The surface covered by this binder is mostly helical: one face of a helix in the target, a ribosome-associated protein of the HPF/RaiA family from Colwelliaceae, together with neighbouring loops and the edge of a strand. The binder is a 77-residue miniprotein that lays two of its helices against this surface. Every structure and outcome described here is a computer prediction, and none has been measured.

Target sequence: MKIKVQNDLIDIDQSITEYIQRMLRLGLSKYSTNISSINFLVSRVKEQRDKDDKHCVLTITLVNRENIVAEETQPDLNFAIDRVIQKATRKITRKLLS

Starting binder sequence: SEEEEKLEKAISFAAWAIAELKRWRRSNRAQFKRWRAAGGKDKKLLRQLLEEKGDIKSTLALAEEKYAELLAKRAAQ

Backbone model:
Amino acid sequence: MKIKVQNDLIDIDQSITEYIQRMLRLGLSKYSTNISSINFLVSRVKEQRDKDDKHCVLTITLVNRENIVAEETQPDLNFAIDRVIQKATRKITRKLLS
Amino acid sequence: SEEEEKLEKAISFAAWAIAELKRWRRSNRAQFKRWRAAGGKDKKLLRQLLEEKGDIKSTLALAEEKYAELLAKRAAQ
Repeated sequence: MKIKVQNDLIDIDQSITEYIQRMLRLGLSKYSTNISSINFLVSRVKEQRDKDDKHCVLTITLVNRENIVAEETQPDLNFAIDRVIQKATRKITRKLLS
Repeated sequence: SEEEEKLEKAISFAAWAIAELKRWRRSNRAQFKRWRAAGGKDKKLLRQLLEEKGDIKSTLALAEEKYAELLAKRAAQ
């Protein structure tokens, strides 16, 4: 299970990248034999000056070559990460249940 | 056999999925309670919580249906 994190936030240091990697490994560990790769992109939403929303895109490639994409936008980065992992987990669960 | 092993793994996964989805349902319900206590004014959060609620409900129904199917298959062997 290969994990790649793309961090476009200006103010985020390397410890946030390590945190995201840890959360992805923990949150997706149950599916590890079904996952080929994980790509995570975090960026700042620049539509409004007074809002500091973070946008997360989690792309998971399964061993059967299907892709799962989940997105979440929140002002709190940790909440966005948690929610996007939960969304992806439910999508993978639906695929594995069939 | 390989087929029996696959069946037991599928049963175990479905059971695990049901338990996790019930945990997520409790968490979603708690988030609705907090949203109301905060005044019920964040409409973006409300939409997100409603979408999450529906997704959890439908996924749990699928997991329970699959679990019942798999148990019946095991009993027929």

A row of arginines, Arg83, Arg90 and Arg94, runs along the target helix, with Phe79 near one end and Leu96 and Leu97 at the other. The target's Lys30 and Tyr31 lie in a loop near those leucines. Each trial makes one replacement in the binder and compares the variant with the current lead, which at first is the starting design.

Trial 1 is Asp55→Leu, and predicted engagement of the target wanes sharply. Asp55, in the binder's second helix, forms a salt bridge with the target's Arg90. With leucine there, no reliable bound arrangement emerges, so the new contacts cannot be read. The likely cost is the loss of a negative charge beside an arginine-rich surface.

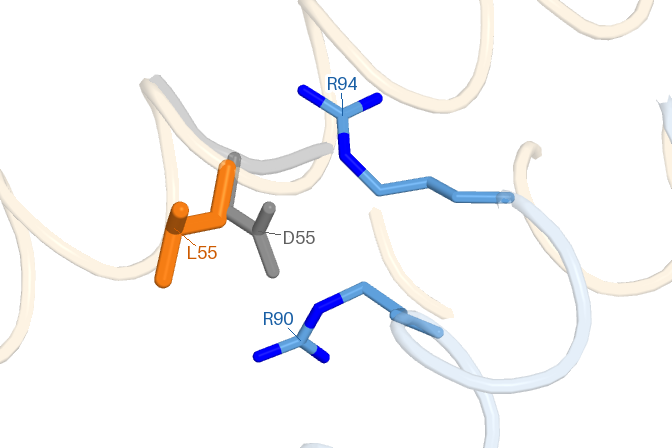
Asp55→Leu overlaid on the earlier design's pose near the target's Arg90 and Arg94, with the old side chain in gray, the new one in orange and target residues in blue. Throughout, dashed lines are the polar contacts of just the one model drawn; some don't hold up in repeat predictions, and the text doesn't count them.

Trial 2 is Leu62→Trp, and its predicted affinity comes out far behind the current lead. Leu62, further along the second helix, rests against the target's Arg94, whose long side chain offers a hydrocarbon stem as well as a charged tip. The variant cannot be placed on the target with confidence. Tryptophan's rigid double ring may be too large for this space.

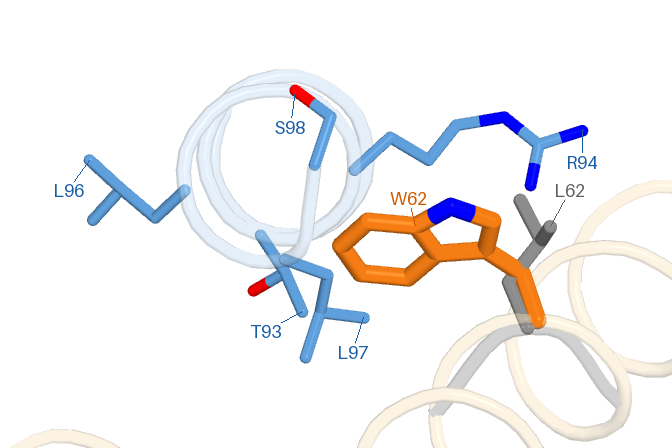
Leu62→Trp overlaid on the earlier design's pose, with the target's Thr93, Arg94 and Leu97.

In trial 3, Ala63→Val, modelled binding is impaired. The binder's Ala63 only grazes the target's Leu97. Valine makes fuller contact with it, but the binder's Phe13 loses touch with the target's Thr93. Valine branches close to the backbone and suits helices less well than alanine, so it may disturb the local fit. An added hydrophobic contact is no guarantee of a gain.

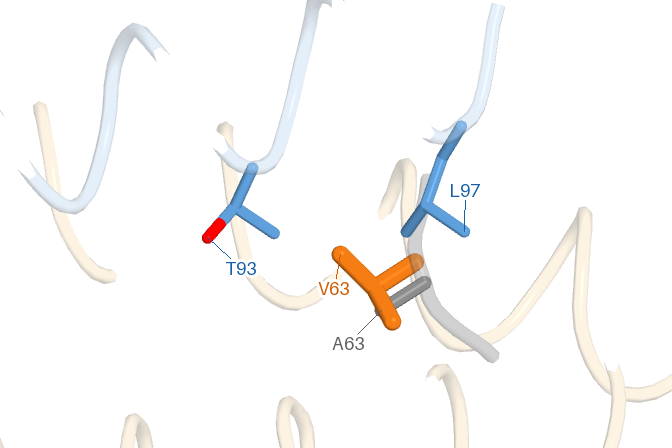
Ala63→Val beside the target's Thr93 and Leu97.

Trial 4 is Gln31→Tyr, and predicted engagement intensifies. The binder's Gln31, in the first helix, scarcely reaches the target's Phe79 and Arg83, whereas tyrosine lies against both. An aromatic ring is a good partner for another ring and for arginine's flat, charged end, which plausibly accounts for the gain. This variant becomes the current lead.

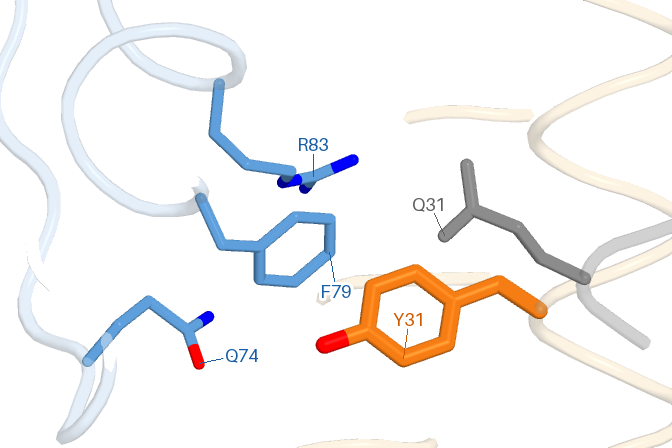
Gln31→Tyr with the target's Gln74, Phe79 and Arg83.

In trial 5, Phe13→Leu, computed affinity comes out about even. Phe13, in the binder's first helix, spans the target's Lys30, Tyr31, Leu96 and Leu97. The shorter leucine keeps the loop residues but gives up the target's leucines. A smaller nonpolar side chain seems sufficient here, though with nothing gained the lead keeps Phe13.

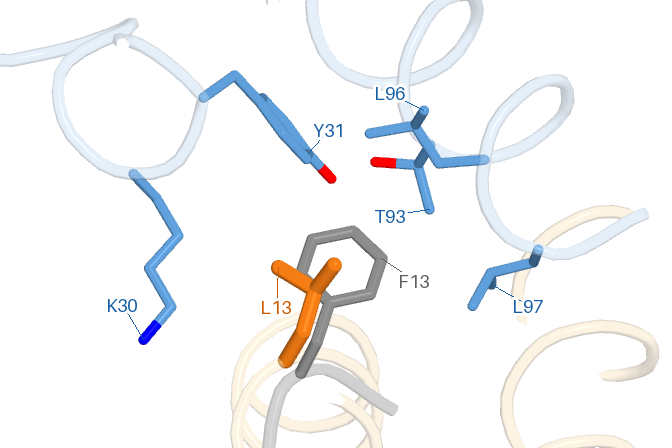
Phe13→Leu among the target's Lys30, Tyr31, Leu96 and Leu97.

Trial 6 is Ser58→Gly, and predicted binding is essentially preserved. Ser58, in the binder's second helix, hydrogen-bonds to the target's Arg94. Glycine has no side chain to do so, and the salt bridge from the binder's Glu52 to the target's Arg90 also disappears. Neither bond appears essential, perhaps because water can substitute for such polar partners. The lead is unchanged.

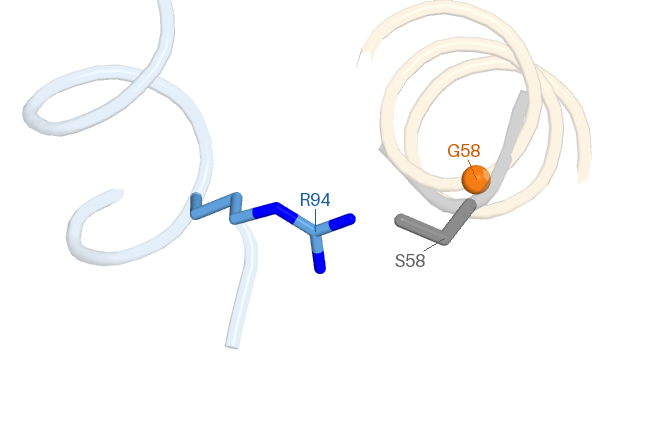
Ser58→Gly next to the target's Arg94.

With Glu52→Thr, in trial 7, modelled engagement grows stronger. In the current lead, Glu52 of the second helix forms salt bridges with the target's Arg83 and Arg90, while threonine offers just a hydrogen bond to Arg83. Other contacts appear nearby, however. The binder's Lys44 pairs with the target's Asp53, and the binder's Gln48 hydrogen-bonds to the target's Gln74 and, through its backbone, to Arg83. The shorter side chain may let this part of the helix settle more favorably. Thr52 is carried forward with Tyr31.

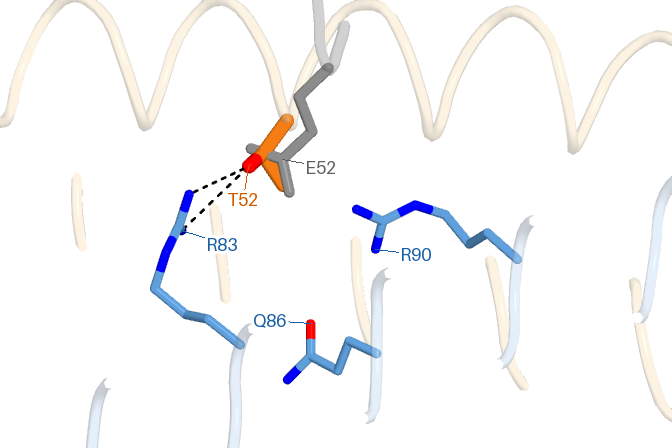
Glu52→Thr with the target's Arg83, Gln86 and Arg90.

Trial 8 is Phe13→Tyr, and its predicted affinity falls behind the current lead. The new ring still meets the target's Tyr31, Leu96 and Leu97 but no longer Thr93, while the binder's Leu45 gains contact with the target's Phe79. Since leucine is tolerated at position 13, a reasonable inference is that tyrosine's hydroxyl is unwelcome in this largely nonpolar patch.

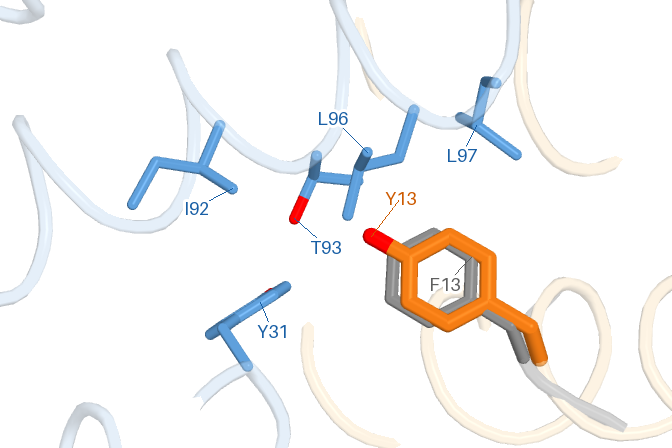
Phe13→Tyr among the target's Tyr31, Thr93, Leu96 and Leu97.

In trial 9, Leu21→Met, computed binding holds roughly steady. Leu21, in the binder's first helix, leans on the target's Arg90, and methionine does the same. The binder's Leu62 also picks up the target's Leu97, without evident benefit. A flexible nonpolar chain of similar size seems to do the same job, and Leu21 stays.

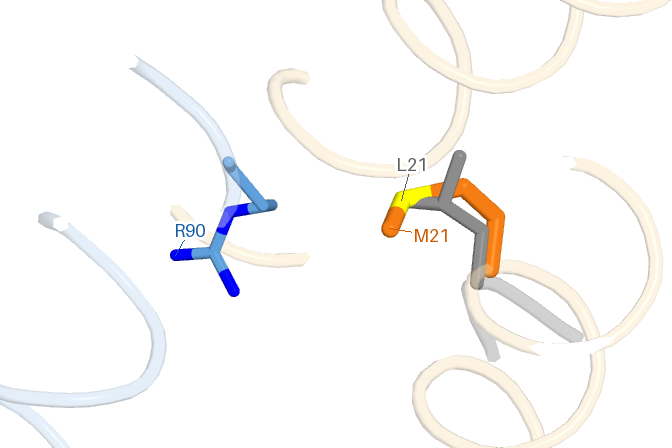
Leu21→Met against the target's Arg90.

Trial 10 is Leu21→Tyr, and predicted engagement drops steeply. Tyrosine keeps leucine's contact with the target's Arg90, hydrogen-bonds to that residue's backbone and reaches Thr93. The binder's Leu62 again touches the target's Leu97, but the binder's Ile56 loses its hold on Arg90. The ring may win its contacts by crowding a neighbour out.

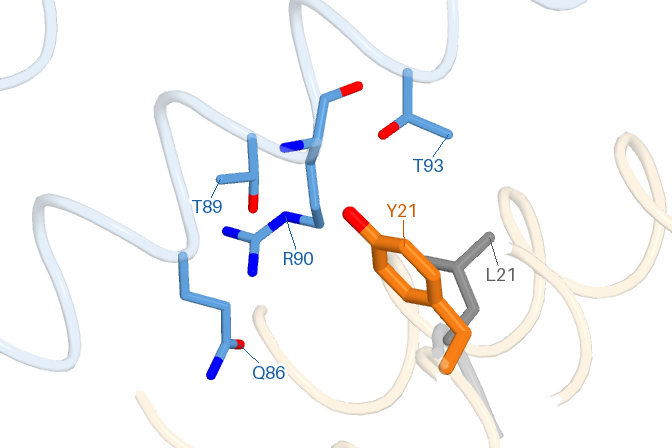
Leu21→Tyr with the target's Thr89, Arg90 and Thr93.

In trial 11, Lys66→Trp, modelled affinity trails the current lead by a wide margin. Lys66, late in the binder's second helix, lies against the target's Leu97. The variant yields no dependable complex, so this trial cannot distinguish the effect of added bulk from that of lost charge.

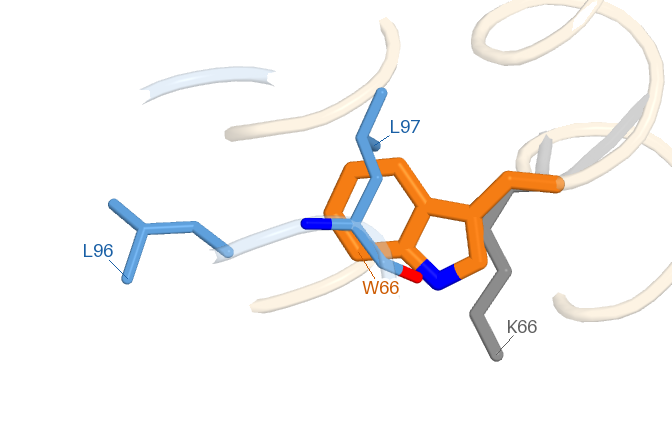
Lys66→Trp overlaid on the earlier design's pose near the target's Leu96 and Leu97.

Trial 12 is Ala14→Met, and predicted binding is severely impaired. Ala14, in the binder's first helix, just brushes the target's Leu97, and with methionine the bound position becomes uncertain. There may be no room for a long side chain here. As at position 63, a faint contact need not mean a cavity waiting to be filled.

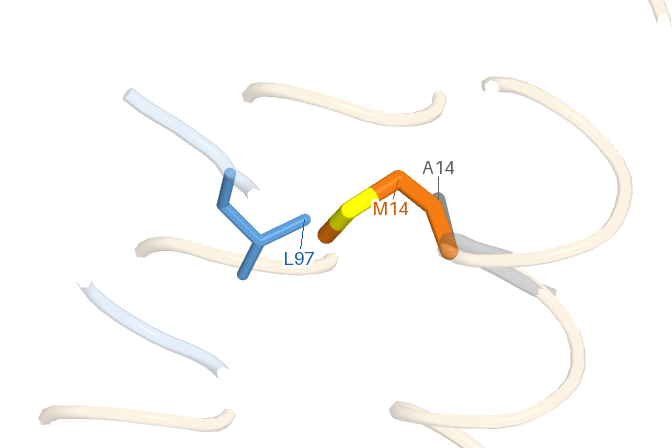
Ala14→Met overlaid on the earlier design's pose beside the target's Leu97.

Under Leu46→Lys, in trial 13, computed engagement persists more or less unchanged. Position 46 is in the binder's second helix, and neither side chain makes lasting contact with the target. That probably explains why so large a change in chemistry matters so little. The lead retains Leu46.

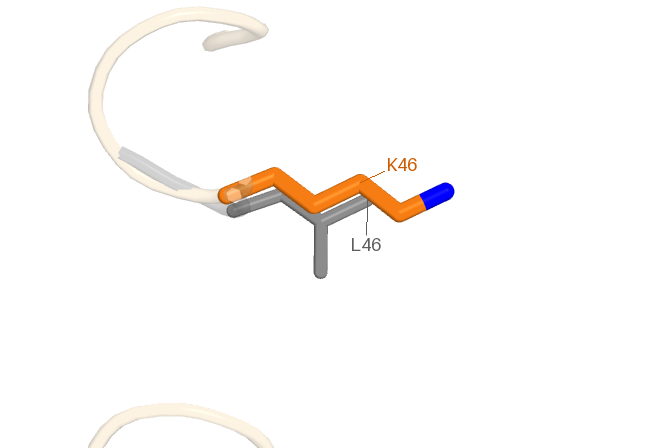
Leu46→Lys, with no target residue near enough to be drawn.

Trial 14 is Leu21→Phe, and its predicted affinity comes out well behind the current lead. Phenylalanine extends leucine's contact from the target's Arg90 to Thr89 and Thr93, and the binder's Leu45 meets the target's Phe79. Yet the binder's Ile56 again leaves Arg90, its Lys44 parts from the target's Asp53, and its Gln48 loses the backbone bond to the target's Arg83. With both tyrosine and phenylalanine faring badly and methionine tolerated, the rigid ring is the probable culprit.

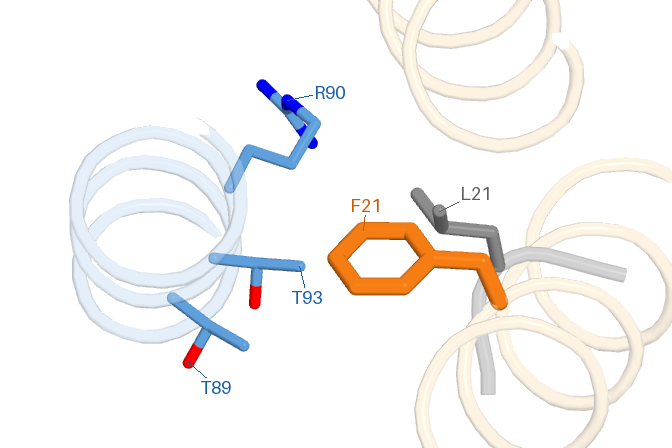
Leu21→Phe against the target's Thr89, Arg90 and Thr93.

In trial 15, Lys66→Met, modelled binding is greatly weakened. Methionine touches the target's Leu97 just as lysine does, so the contacts do not explain the loss. Because methionine is close to lysine in size, bulk alone cannot account for both results at this position. Lysine's charge may matter, although no partner for it is seen on the target.

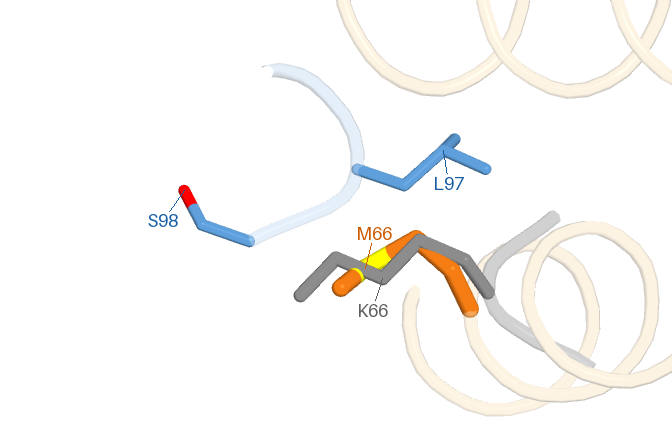
Lys66→Met beside the target's Leu97 and Ser98.

Trial 16 is Trp24→Gln, and predicted engagement strengthens. Trp24, in the binder's first helix, covers the target's Gln86, Thr89 and Arg90. Glutamine stays against Gln86 and forms hydrogen bonds with Thr89 and Arg90. Elsewhere, the binder's Leu45 gains the target's Phe79, while the binder's Phe13 lets go of the target's Thr93. This polar patch seems better served by an amide that bonds with it than by a large ring that covers it. The variant becomes the current lead.

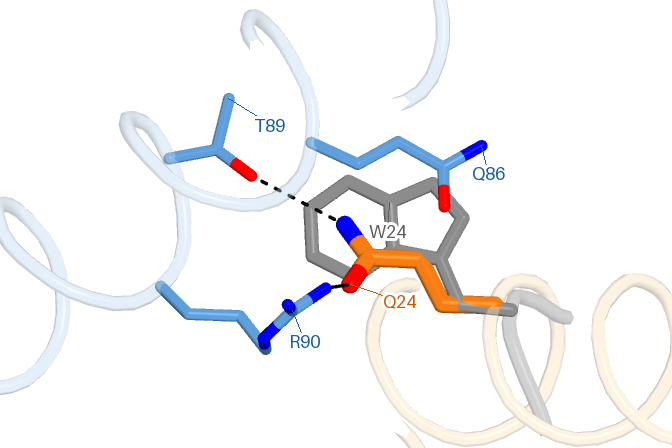
Trp24→Gln with the target's Gln86, Thr89 and Arg90.

The best design overall is therefore Trp24→Gln + Gln31→Tyr + Glu52→Thr. It is predicted to bind far better than the starting design, and its interface is modelled with confidence.

Final binder sequence: SEEEEKLEKAISFAAWAIAELKRQRRSNRAYFKRWRAAGGKDKKLLRQLLETKGDIKSTLALAEEKYAELLAKRAAQ

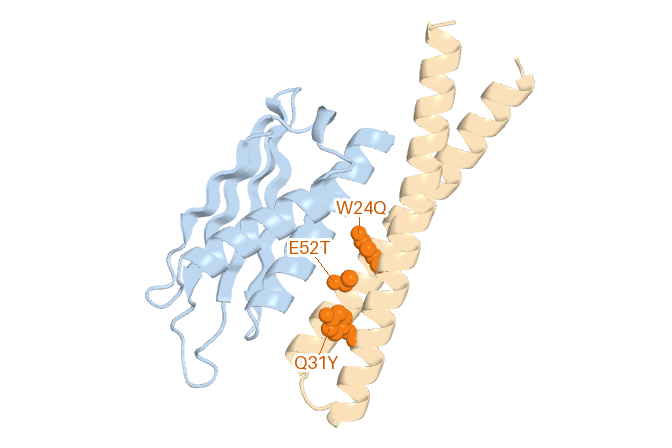
The whole final complex, with the target in pale blue, the binder in pale orange and the side chains at binder positions 24, 31 and 52 as orange spheres.

For this target, the predictions favor a binder that meets the arginine row with a mixture of polar and moderately sized nonpolar side chains. At its centre, the binder's Asp55 pairs with the target's Arg90 and Arg94, Leu21 and Ile56 flank Arg90, and Thr59 and Leu62 lie along Arg94. Glutamine at binder position 24 and threonine at 52 are preferred as hydrogen-bonding partners, so an acid is not needed opposite every arginine. Toward one end, the predictions favor tyrosine at binder position 31 against the target's Phe79, with the binder's Lys44, Leu45 and Gln48 adding contacts that no trial tests directly. At the other end, they favor phenylalanine or leucine at binder position 13, which joins the untested Trp16 against the target's Tyr31, along with alanine at 14 and 63 and lysine at 66.

Binder positions 46 and 58 look forgiving. The changes the predictions discourage are replacing the acid at 55 with leucine, putting aromatic rings at 21 or tryptophan at 62, adding a hydroxyl to the ring at 13, and placing larger or more hydrophobic side chains around the target's Leu97.